# Side-chain swaps in an antibody against an anti-sigma factor antagonist

A tyrosine stands in a loop of the anti-sigma factor antagonist from a Leptospiraceae bacterium, flanked by a leucine and acidic residues, with helical lysines nearby. This surface is the target of an antibody Fv. All structures and effects described here are computed, and none has been confirmed by experiment.

Target sequence: MVEFEHINHPTHTIIALKGEVDLYGVGDLKKELMKYIEENKDSINSLAIDMSQLKYMDSSGIALMANLQKKVKAQGGKFYLLAVNEDIMNVLRLSALDSFFNIHESADALP

Starting heavy and light variable domains: VH: EVQLVESGGGLVQPGGSLRLSCAASGFTISDYYMDWVRQAPGKGLEWVADVLSERGGAIYNQRFKGRFTLSVDRSKNTLYLQMNSLRAEDTAVYYCARIAQTGTGFDYWGQGTLVTVSS VL: DIQMTQSPSSLSASVGDRVTITCKASQDIDDDLAWYQQKPGKAPKLLIYSASSLQTGVPSRFSGSGSGTDFTLTISSLQPEDFATYYCQQYDDLPWTFGQGTKVEIK

Structure prediction before any mutation:
Amino acid sequence: MVEFEHINHPTHTIIALKGEVDLYGVGDLKKELMKYIEENKDSINSLAIDMSQLKYMDSSGIALMANLQKKVKAQGGKFYLLAVNEDIMNVLRLSALDSFFNIHESADALP
Amino acid sequence: EVQLVESGGGLVQPGGSLRLSCAASGFTISDYYMDWVRQAPGKGLEWVADVLSERGGAIYNQRFKGRFTLSVDRSKNTLYLQMNSLRAEDTAVYYCARIAQTGTGFDYWGQGTLVTVSS
Amino acid sequence: DIQMTQSPSSLSASVGDRVTITCKASQDIDDDLAWYQQKPGKAPKLLIYSASSLQTGVPSRFSGSGSGTDFTLTISSLQPEDFATYYCQQYDDLPWTFGQGTKVEIK
Repeated sequence: MVEFEHINHPTHTIIALKGEVDLYGVGDLKKELMKYIEENKDSINSLAIDMSQLKYMDSSGIALMANLQKKVKAQGGKFYLLAVNEDIMNVLRLSALDSFFNIHESADALP
Repeated sequence: EVQLVESGGGLVQPGGSLRLSCAASGFTISDYYMDWVRQAPGKGLEWVADVLSERGGAIYNQRFKGRFTLSVDRSKNTLYLQMNSLRAEDTAVYYCARIAQTGTGFDYWGQGTLVTVSS
Repeated sequence: DIQMTQSPSSLSASVGDRVTITCKASQDIDDDLAWYQQKPGKAPKLLIYSASSLQTGVPSRFSGSGSGTDFTLTISSLQPEDFATYYCQQYDDLPWTFGQGTKVEIK
């Protein structure tokens, strides 16, 4: 089961993901995230997905992250992944997407 | 080259059991969500079950009410479907299919194996 | 369960025709839709994923559009090898479900 939470930040919209992202839950997560982005599109200049509390993400979750980046960039915004652990980094490498995302250790490292 | 080859279909009486096999080559099946999809003669496609063996646990279409069990043998790179308490309405071609790495549809299918349930 | 309804159930067309097939979901499935082609005696073949993305190796005459509940598969100039049955499939919520199929026949 995956959940997300909005984290207050002065210059970036930060969404923290908790739990696991797999094929069975990614559809619901996508609907919730896309709804949030649409409802806040005028205030989102950059979006960061904090993965520090994720226990698991597979290629279905990586595909969702790519879709989010595309949507945010189409609105003129910036997209980031935060706190990507080694297991998730391996999924990115296997998908040839490890250089596709702007990855930082934490919100403090964002420009 | 990715290949999926189903086997184990045949004629079986109502109430009987059958185990289908799907031998995969060209990829490691435990890295993918693997599925069974069936098609009754002259009819459309129906999803049966899915598993990602790295994480364990299979998910089933509830229509089958525990009559079917999906399993994986990693050493043989083979997916199985154990079908019990078979009924005439289970007559179909059973396809083994792989979900694309992005989770977006079935990118490879086997040729299918026919299961016929009749007296 | 999410019901997928295709229209038409069958159609007759000539080589070179533009063909459109529609698929309607019983609830919002965003863009979690795939299209398949199936020829008699063969397994389905993935054509389109994510409603509009063309699968590798599929000719560019195939295209998909739509989001939410209403989706369309278009073949811009029908070729002899395109006579087949076409299925839509949602992967938004379990159980995964397919449309009933649209048979495209030679006129």

Numbering is sequential along each chain. Antibody residues are marked heavy or light, and unmarked residues belong to the target. Each candidate is built on, and compared with, the best design so far, called the reference.

## 1. Heavy Leu52Asp and heavy Thr102Ala

Heavy Leu52, in CDR-H2, grazes Tyr24, Tyr56 and Asp58, while heavy Thr102, in CDR-H3, rests against Ala63. The doubly swapped candidate is predicted to be a stronger binder than the starting design and becomes the reference.

Heavy Asp52 packs against Tyr24 and forms a backbone hydrogen bond with it, heavy Ala102 only brushes the target, and heavy Glu54 gains a hydrogen bond to Tyr56. A closer fit around Tyr24 may be responsible, although neither swap is isolated.

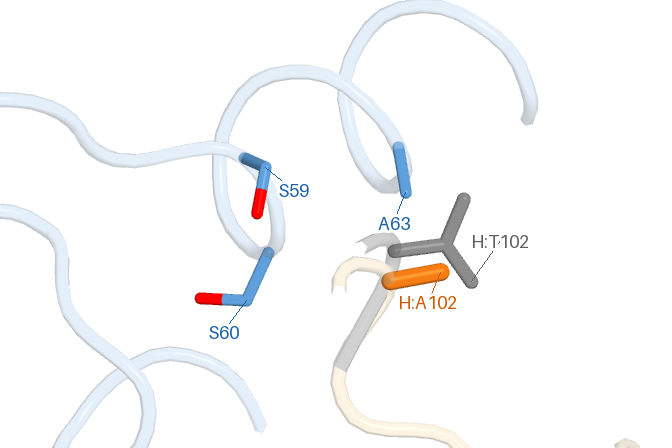
Heavy Thr102Ala beside Ser59, Ser60 and Ala63, with the old side chain gray, the new one orange and target residues blue. Only one of the repeated predictions is pictured each time, with dashes for its possible hydrogen bonds; the text counts only contacts that most of the models share.

## 2. Heavy Arg55Ser and light Ile29Pro

Heavy Arg55, in CDR-H2, forms salt bridges with Glu20 and Asp22 and lies against Tyr56. Light Ile29, in CDR-L1, has no stable contact. With these swaps, binding is expected to fall sharply, and the reference stands.

No reliable pose emerges. Serine cannot replace the arginine's charge or reach, and proline may distort CDR-L1; either could explain the loss.

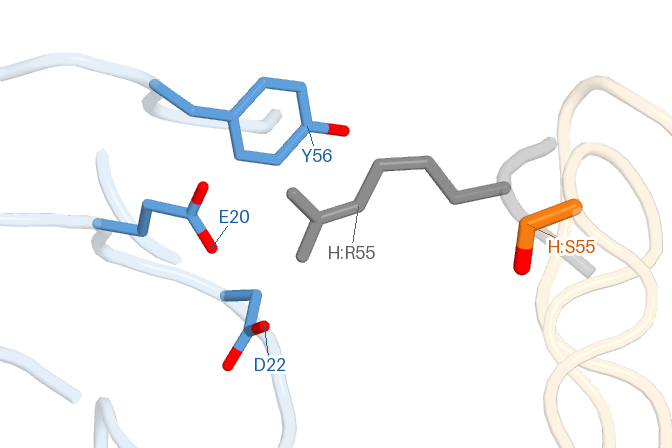
Heavy Arg55Ser, overlaid on the earlier pose, with Glu20, Asp22 and Tyr56.

## 3. Heavy Glu54Leu

Heavy Glu54, in CDR-H2, hydrogen-bonds to Tyr56. With leucine in place, the candidate is predicted to outperform the reference and replaces it.

The leucine hardly meets Tyr56, and heavy Arg55 loses its bridge to Asp22, so the contacts do not explain the gain. Removing a negative charge near an acidic patch may help.

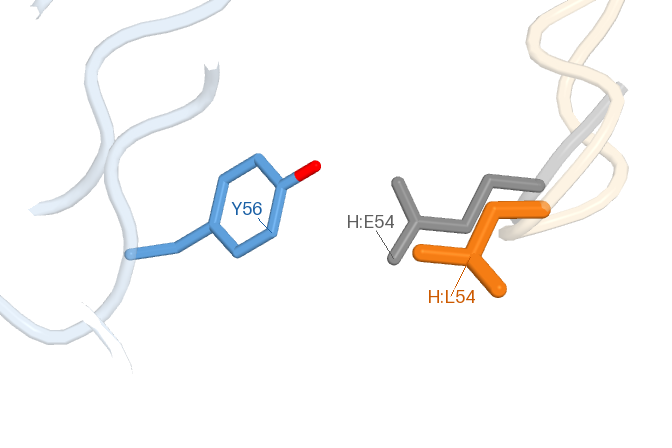
Heavy Glu54Leu next to Tyr56.

## 4. Light Asp32Glu and light Leu94Tyr

Consider light Asp32Glu, at a CDR-L1 salt bridge to Lys30, together with light Leu94Tyr, where CDR-L3 leans on Tyr24. Predicted affinity is lowered, and both swaps are dropped.

The new residues keep those contacts, but light Asp28 loses its backbone hydrogen bond to Lys31. Larger side chains may nudge the light chain out of position.

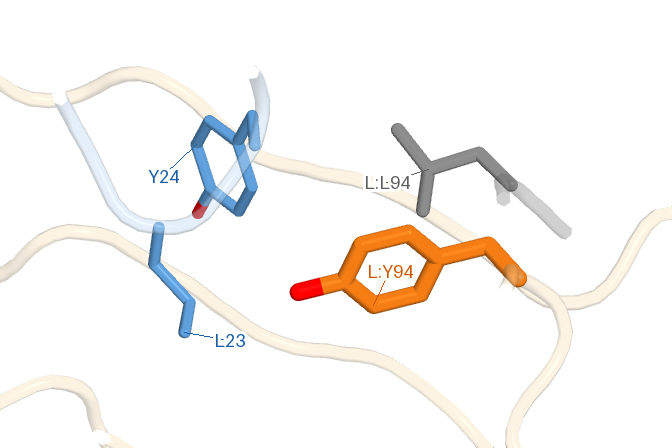
Light Leu94Tyr with Leu23 and Tyr24.

## 5. Heavy Tyr33Phe and light Asp32Gly

Heavy Tyr33, in CDR-H1, packs against Leu23 and Tyr24 and hydrogen-bonds to Asp58 and the Leu23 backbone. Light Asp32 pairs with Lys30. The candidate is modelled to engage the target far less strongly than the reference and is set aside.

It has no dependable pose. A hydroxyl and a carboxylate vanish together, plausibly weakening the hold of both chains.

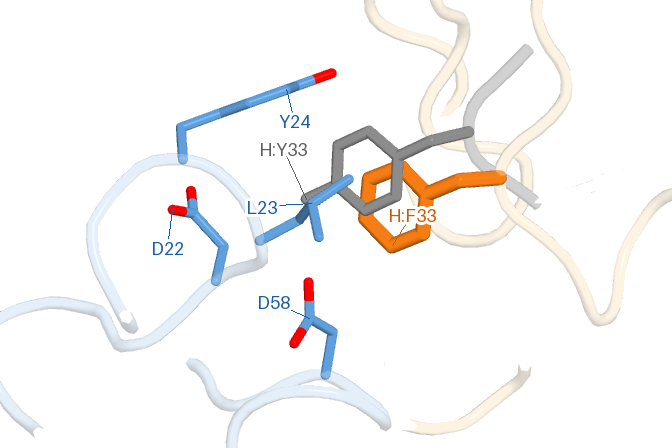
Heavy Tyr33Phe among Asp22, Leu23, Tyr24 and Asp58.

## 6. Heavy Tyr33Leu and heavy Arg55Lys

Heavy Tyr33 contacts Leu23, Tyr24 and Asp58, while heavy Arg55 bridges to Glu20 and lies on Tyr56. Set against the reference, this candidate is a much weaker predicted binder and is not kept.

The complex cannot be placed with confidence. Leucine lacks both ring and hydroxyl, and lysine keeps the charge but not the flat guanidinium group. Their separate costs are unknown.

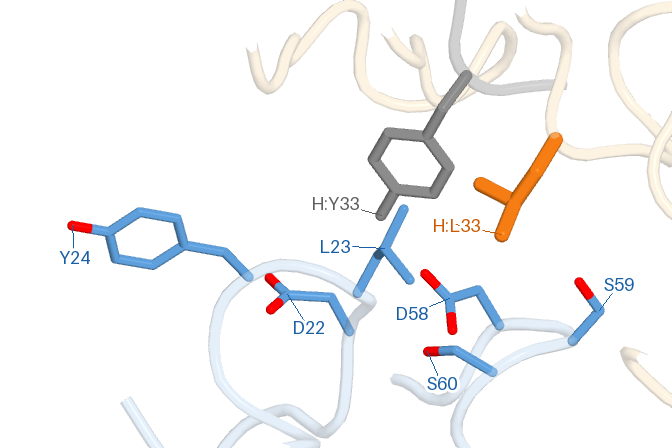
Heavy Tyr33Leu near Leu23, Tyr24 and Asp58.

## 7. Heavy Ala58Ser and heavy Thr104Arg

Neither heavy Ala58 in CDR-H2 nor heavy Thr104 in CDR-H3 touches the target consistently. Once both are swapped, binding is expected to increase, and the candidate becomes the reference.

The pose shifts. Heavy Arg104 hydrogen-bonds to the Ser95 backbone, heavy Ser58 skims Tyr24, and heavy Asp31 and Gln101 settle against the target's Leu94. These gains apparently outweigh the costs: heavy Gln101 leaves Ser59, light Asp28 loses its bond to Lys31, and heavy Asp52 approaches the like-charged Asp58.

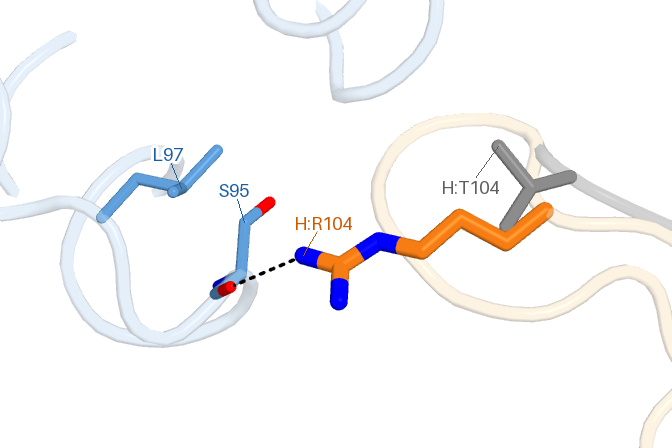
Heavy Thr104Arg with Ser95 and Leu97, the old binder overlaid on the new pose.

## 8. Heavy Arg55Val and heavy Ala102Thr

Heavy Arg55 still contacts Glu20 and Tyr56, and heavy Ala102 now packs against Ala63. With valine and threonine in their places, the candidate is predicted to underperform by a wide margin, leaving the reference unchanged.

No credible pose results. Valine cannot form the salt bridge, and a branched threonine may crowd the shifted CDR-H3.

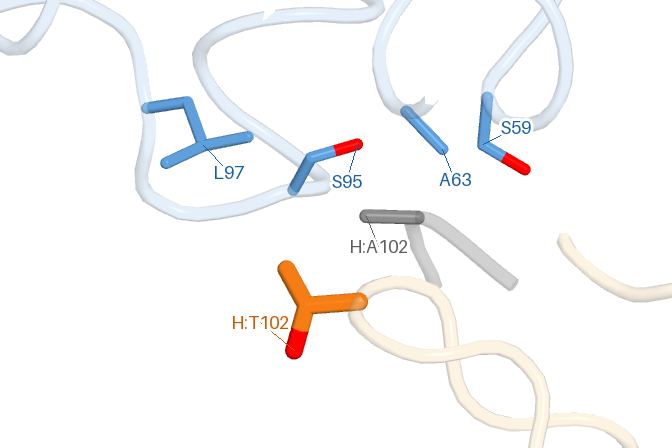
Heavy Ala102Thr, overlaid on the earlier pose, with Ser59, Ala63, Ser95 and Leu97.

## 9. Light Asp30Tyr

Consider light Asp30Tyr, in CDR-L1, where the aspartate lies against Lys30 and forms a salt bridge with it. Predicted affinity is raised, and the swap is carried forward.

The tyrosine packs against both Lys30 and Met34. Covering the lysine's aliphatic stem and the methionine seems worth more than the ion pair, perhaps because light Asp32 also offers Lys30 a charge.

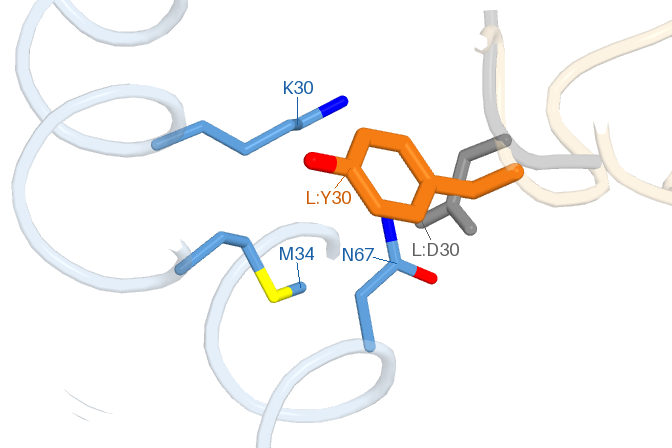
Light Asp30Tyr beside Lys30, Met34 and Asn67.

## 10. Heavy Asp50Glu and heavy Arg104Lys

Heavy Asp50, in CDR-H2, packs against and hydrogen-bonds to Tyr24, whereas heavy Arg104 now only skirts Leu97. The candidate is computed to engage the target much less strongly than the reference and is discarded.

Heavy Glu50 merely grazes Leu23, and heavy Lys104 grazes Ser95. Heavy Asp52 also loses Tyr24, and light Asp93 its bridge to Lys31. Both swaps preserve charge, which suggests a problem of geometry.

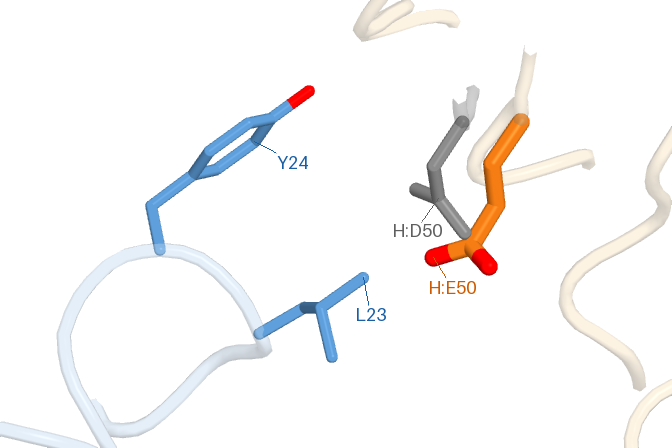
Heavy Asp50Glu with Leu23 and Tyr24.

## 11. Heavy Asp52Glu

Heavy Asp52 packs against Tyr24, shares a backbone hydrogen bond with it and sits near Asp58. The glutamate candidate is a weaker predicted binder, so the reference keeps aspartate.

Glutamate retains the backbone bond and adds a hydrogen bond to Tyr56, but it gives up the packing and lies close to Asp22 as well as Asp58. The extra length probably increases repulsion.

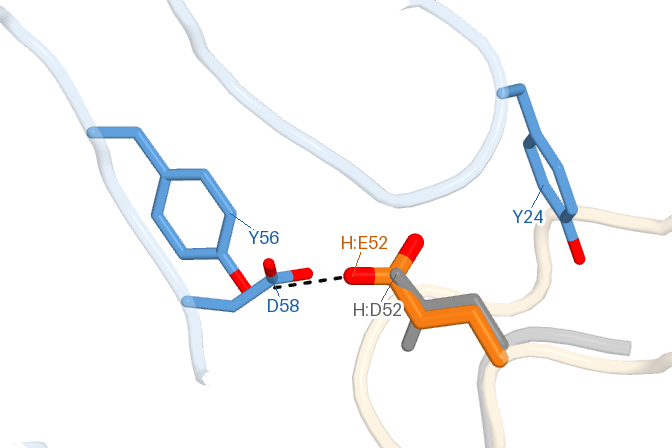
Heavy Asp52Glu among Tyr24, Tyr56 and Asp58.

## 12. Heavy Tyr33Phe

Heavy Tyr33 packs against Leu23, Tyr24 and Asp58 and hydrogen-bonds to Asp58 and the Leu23 backbone. With phenylalanine as the only swap, binding is expected to decrease steeply, and the tyrosine stays.

The ring keeps its packing, but its hydrogen bonds disappear, as do the packing of heavy Asp52 on Tyr24 and a backbone bond between heavy Ala102 and Ser59. The hydroxyl thus appears to anchor the surrounding interface, and its loss could alone account for candidates 5 and 6.

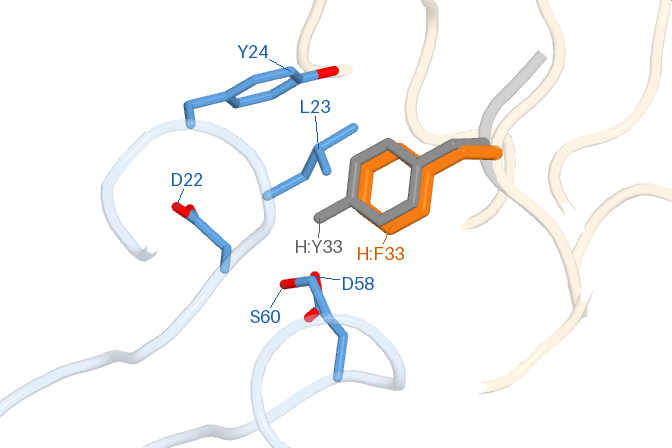
Heavy Tyr33Phe with Leu23, Tyr24, Asp58 and Ser60.

## 13. Heavy Ala102Thr and light Tyr30Phe

Heavy Ala102 makes a backbone hydrogen bond with Ser59, and light Tyr30 covers Lys30 and Met34. With both swaps in place, the candidate is predicted to underperform the reference and is not retained.

Heavy Thr102 loses Ser59, while light Phe30 moves off Lys30 to lie against Met34 and Asn67. Heavy Arg104 gains Ser60, but heavy Asp31 leaves the target's Leu94, heavy Gln101 leaves Ser95, and light Asp32 loses its salt bridge. Either swap might cause this slippage.

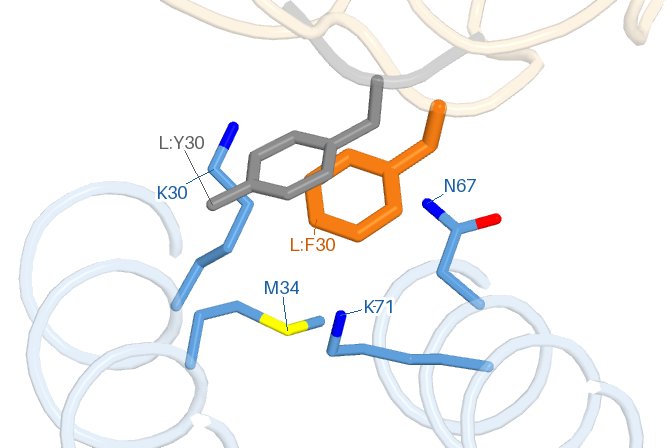
Light Tyr30Phe near Lys30, Met34, Asn67 and Lys71.

## 14. Heavy Ile59Tyr and heavy Gly103Ile

Consider heavy Ile59Tyr, where CDR-H2 rests on Tyr24, with heavy Gly103Ile, where CDR-H3 scarcely reaches Ser59 and Ala63. Predicted affinity is raised, making this candidate the reference.

Heavy Tyr59 keeps the Tyr24 contact, heavy Ile103 packs against Ser59, Ser60 and Ala63, and light Leu94 gains Leu23. Filling the space beside these small helical residues is a plausible benefit, though the tyrosine may contribute too.

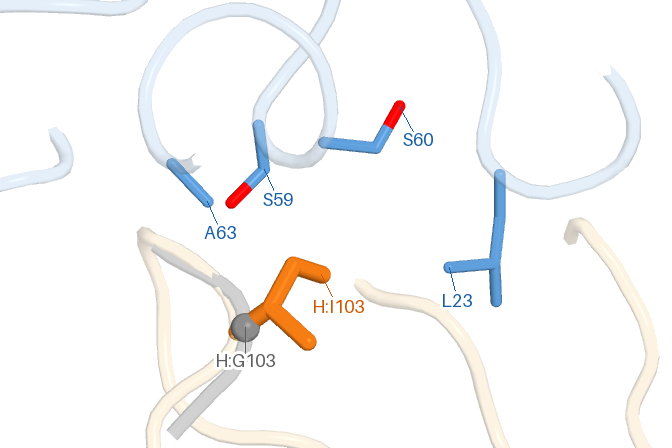
Heavy Gly103Ile with Leu23, Ser59, Ser60 and Ala63.

## 15. Heavy Asp50Glu

Heavy Asp50 hydrogen-bonds to Tyr24. With glutamate as the sole swap, the candidate is modelled to engage the target far less strongly, and the reference is kept.

The glutamate only brushes Leu23. Heavy Tyr33 loses its bond to Leu23 and its packing on Tyr24, and heavy Asp52 loses its bond to Tyr24. New contacts with Tyr56, Leu23 and Leu97 do not compensate. One additional methylene seems enough to unseat this loop, consistent with candidate 10.

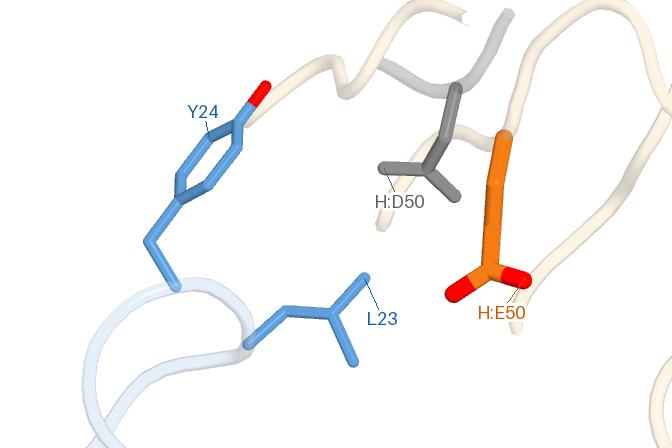
Heavy Asp50Glu beside Leu23 and Tyr24.

## 16. Heavy Arg55Met and light Leu94Phe

Heavy Arg55 pairs with Glu20 and lies on Tyr56, while light Leu94 packs against Leu23 and Tyr24. The candidate is predicted to be a weaker binder than the reference, and neither swap is adopted.

Both new residues keep their packing, but the Glu20 bridge is gone, along with hydrogen bonds from light Asp32 to Asn67 and light Asp92 to Lys30. Lost charge or added bulk could be responsible.

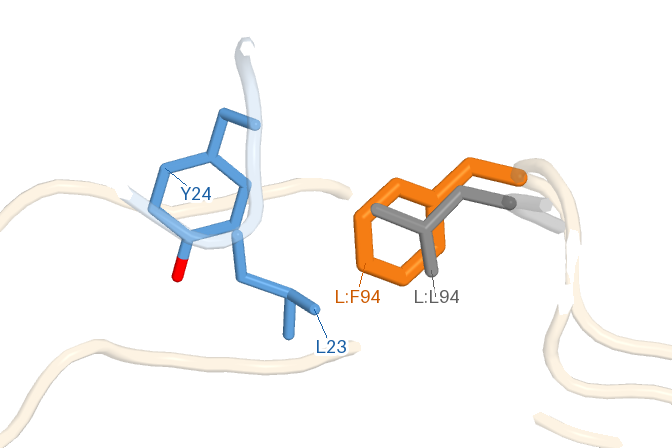
Light Leu94Phe against Leu23 and Tyr24.

## 17. Heavy Asp52Ile and light Tyr30Arg

Heavy Asp52 holds Tyr24 while lying near Asp58, and light Tyr30 covers Lys30 and Met34. Once these swaps are made, binding is expected to decrease, so the reference stands.

Heavy Ile52 packs against Asp22 and Tyr24 without the backbone bond, although heavy Asp50 and Ile103 gain backbone bonds. Light Arg30 loses Met34 and puts positive charge beside Lys30, and light Asp32 releases Asn67. One repulsion is traded for another, and neither swap can be blamed alone.

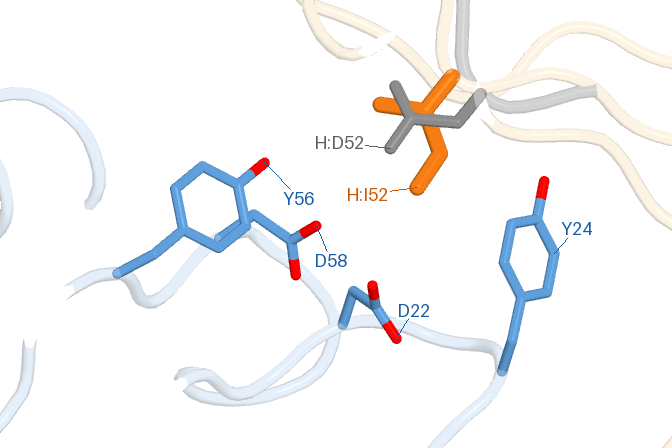
Heavy Asp52Ile among Asp22, Tyr24, Tyr56 and Asp58.

## What the predictions favor

Candidate 14 is the best overall, with a confidently modelled interface and far stronger predicted binding than the starting design. It carries heavy Leu52Asp, Glu54Leu, Ala58Ser, Ile59Tyr, Thr102Ala, Gly103Ile and Thr104Arg, plus light Asp30Tyr.

Final sequences: VH: EVQLVESGGGLVQPGGSLRLSCAASGFTISDYYMDWVRQAPGKGLEWVADVDSLRGGSYYNQRFKGRFTLSVDRSKNTLYLQMNSLRAEDTAVYYCARIAQAIRGFDYWGQGTLVTVSS VL: DIQMTQSPSSLSASVGDRVTITCKASQDIYDDLAWYQQKPGKAPKLLIYSASSLQTGVPSRFSGSGSGTDFTLTISSLQPEDFATYYCQQYDDLPWTFGQGTKVEIK

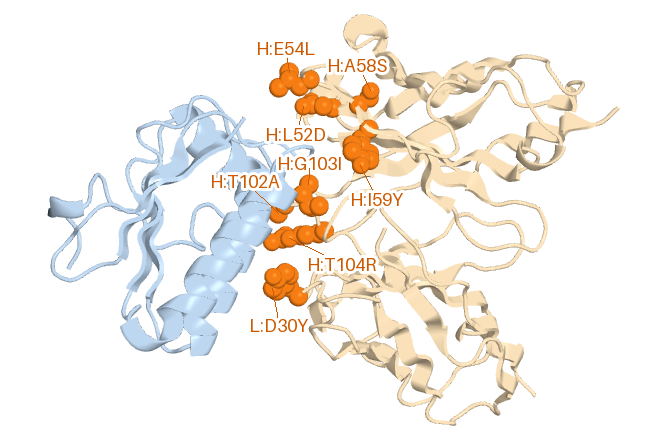
The final complex, with the target pale blue, the binder pale orange and side chains that differ from the start as orange spheres.

Around Leu23, Tyr24 and Asp58, the predictions favor precise polar contacts: a tyrosine with its hydroxyl at heavy 33 and short aspartates at heavy 50 and 52. Heavy Tyr59, light Leu94 and light Trp96 supply the surrounding packing. Single swaps also favor leucine over glutamate at heavy 54, and tyrosine over aspartate at light 30, facing Lys30 and Met34. Light-chain aspartates at 31, 32, 92 and 93 meet the charges of Lys30, Lys31 and Lys70.

Paired swaps give less certain support to arginine at heavy 55, opposite Glu20 and Tyr56, and to a small heavy Ala102 beside a space-filling heavy Ile103 at Ser59, Ser60 and Ala63. The predictions argue most clearly against removing the heavy Tyr33 hydroxyl or lengthening the acids at heavy 50 and 52, and more tentatively against aromatic bulk at light 94 or positive charge beside Lys30.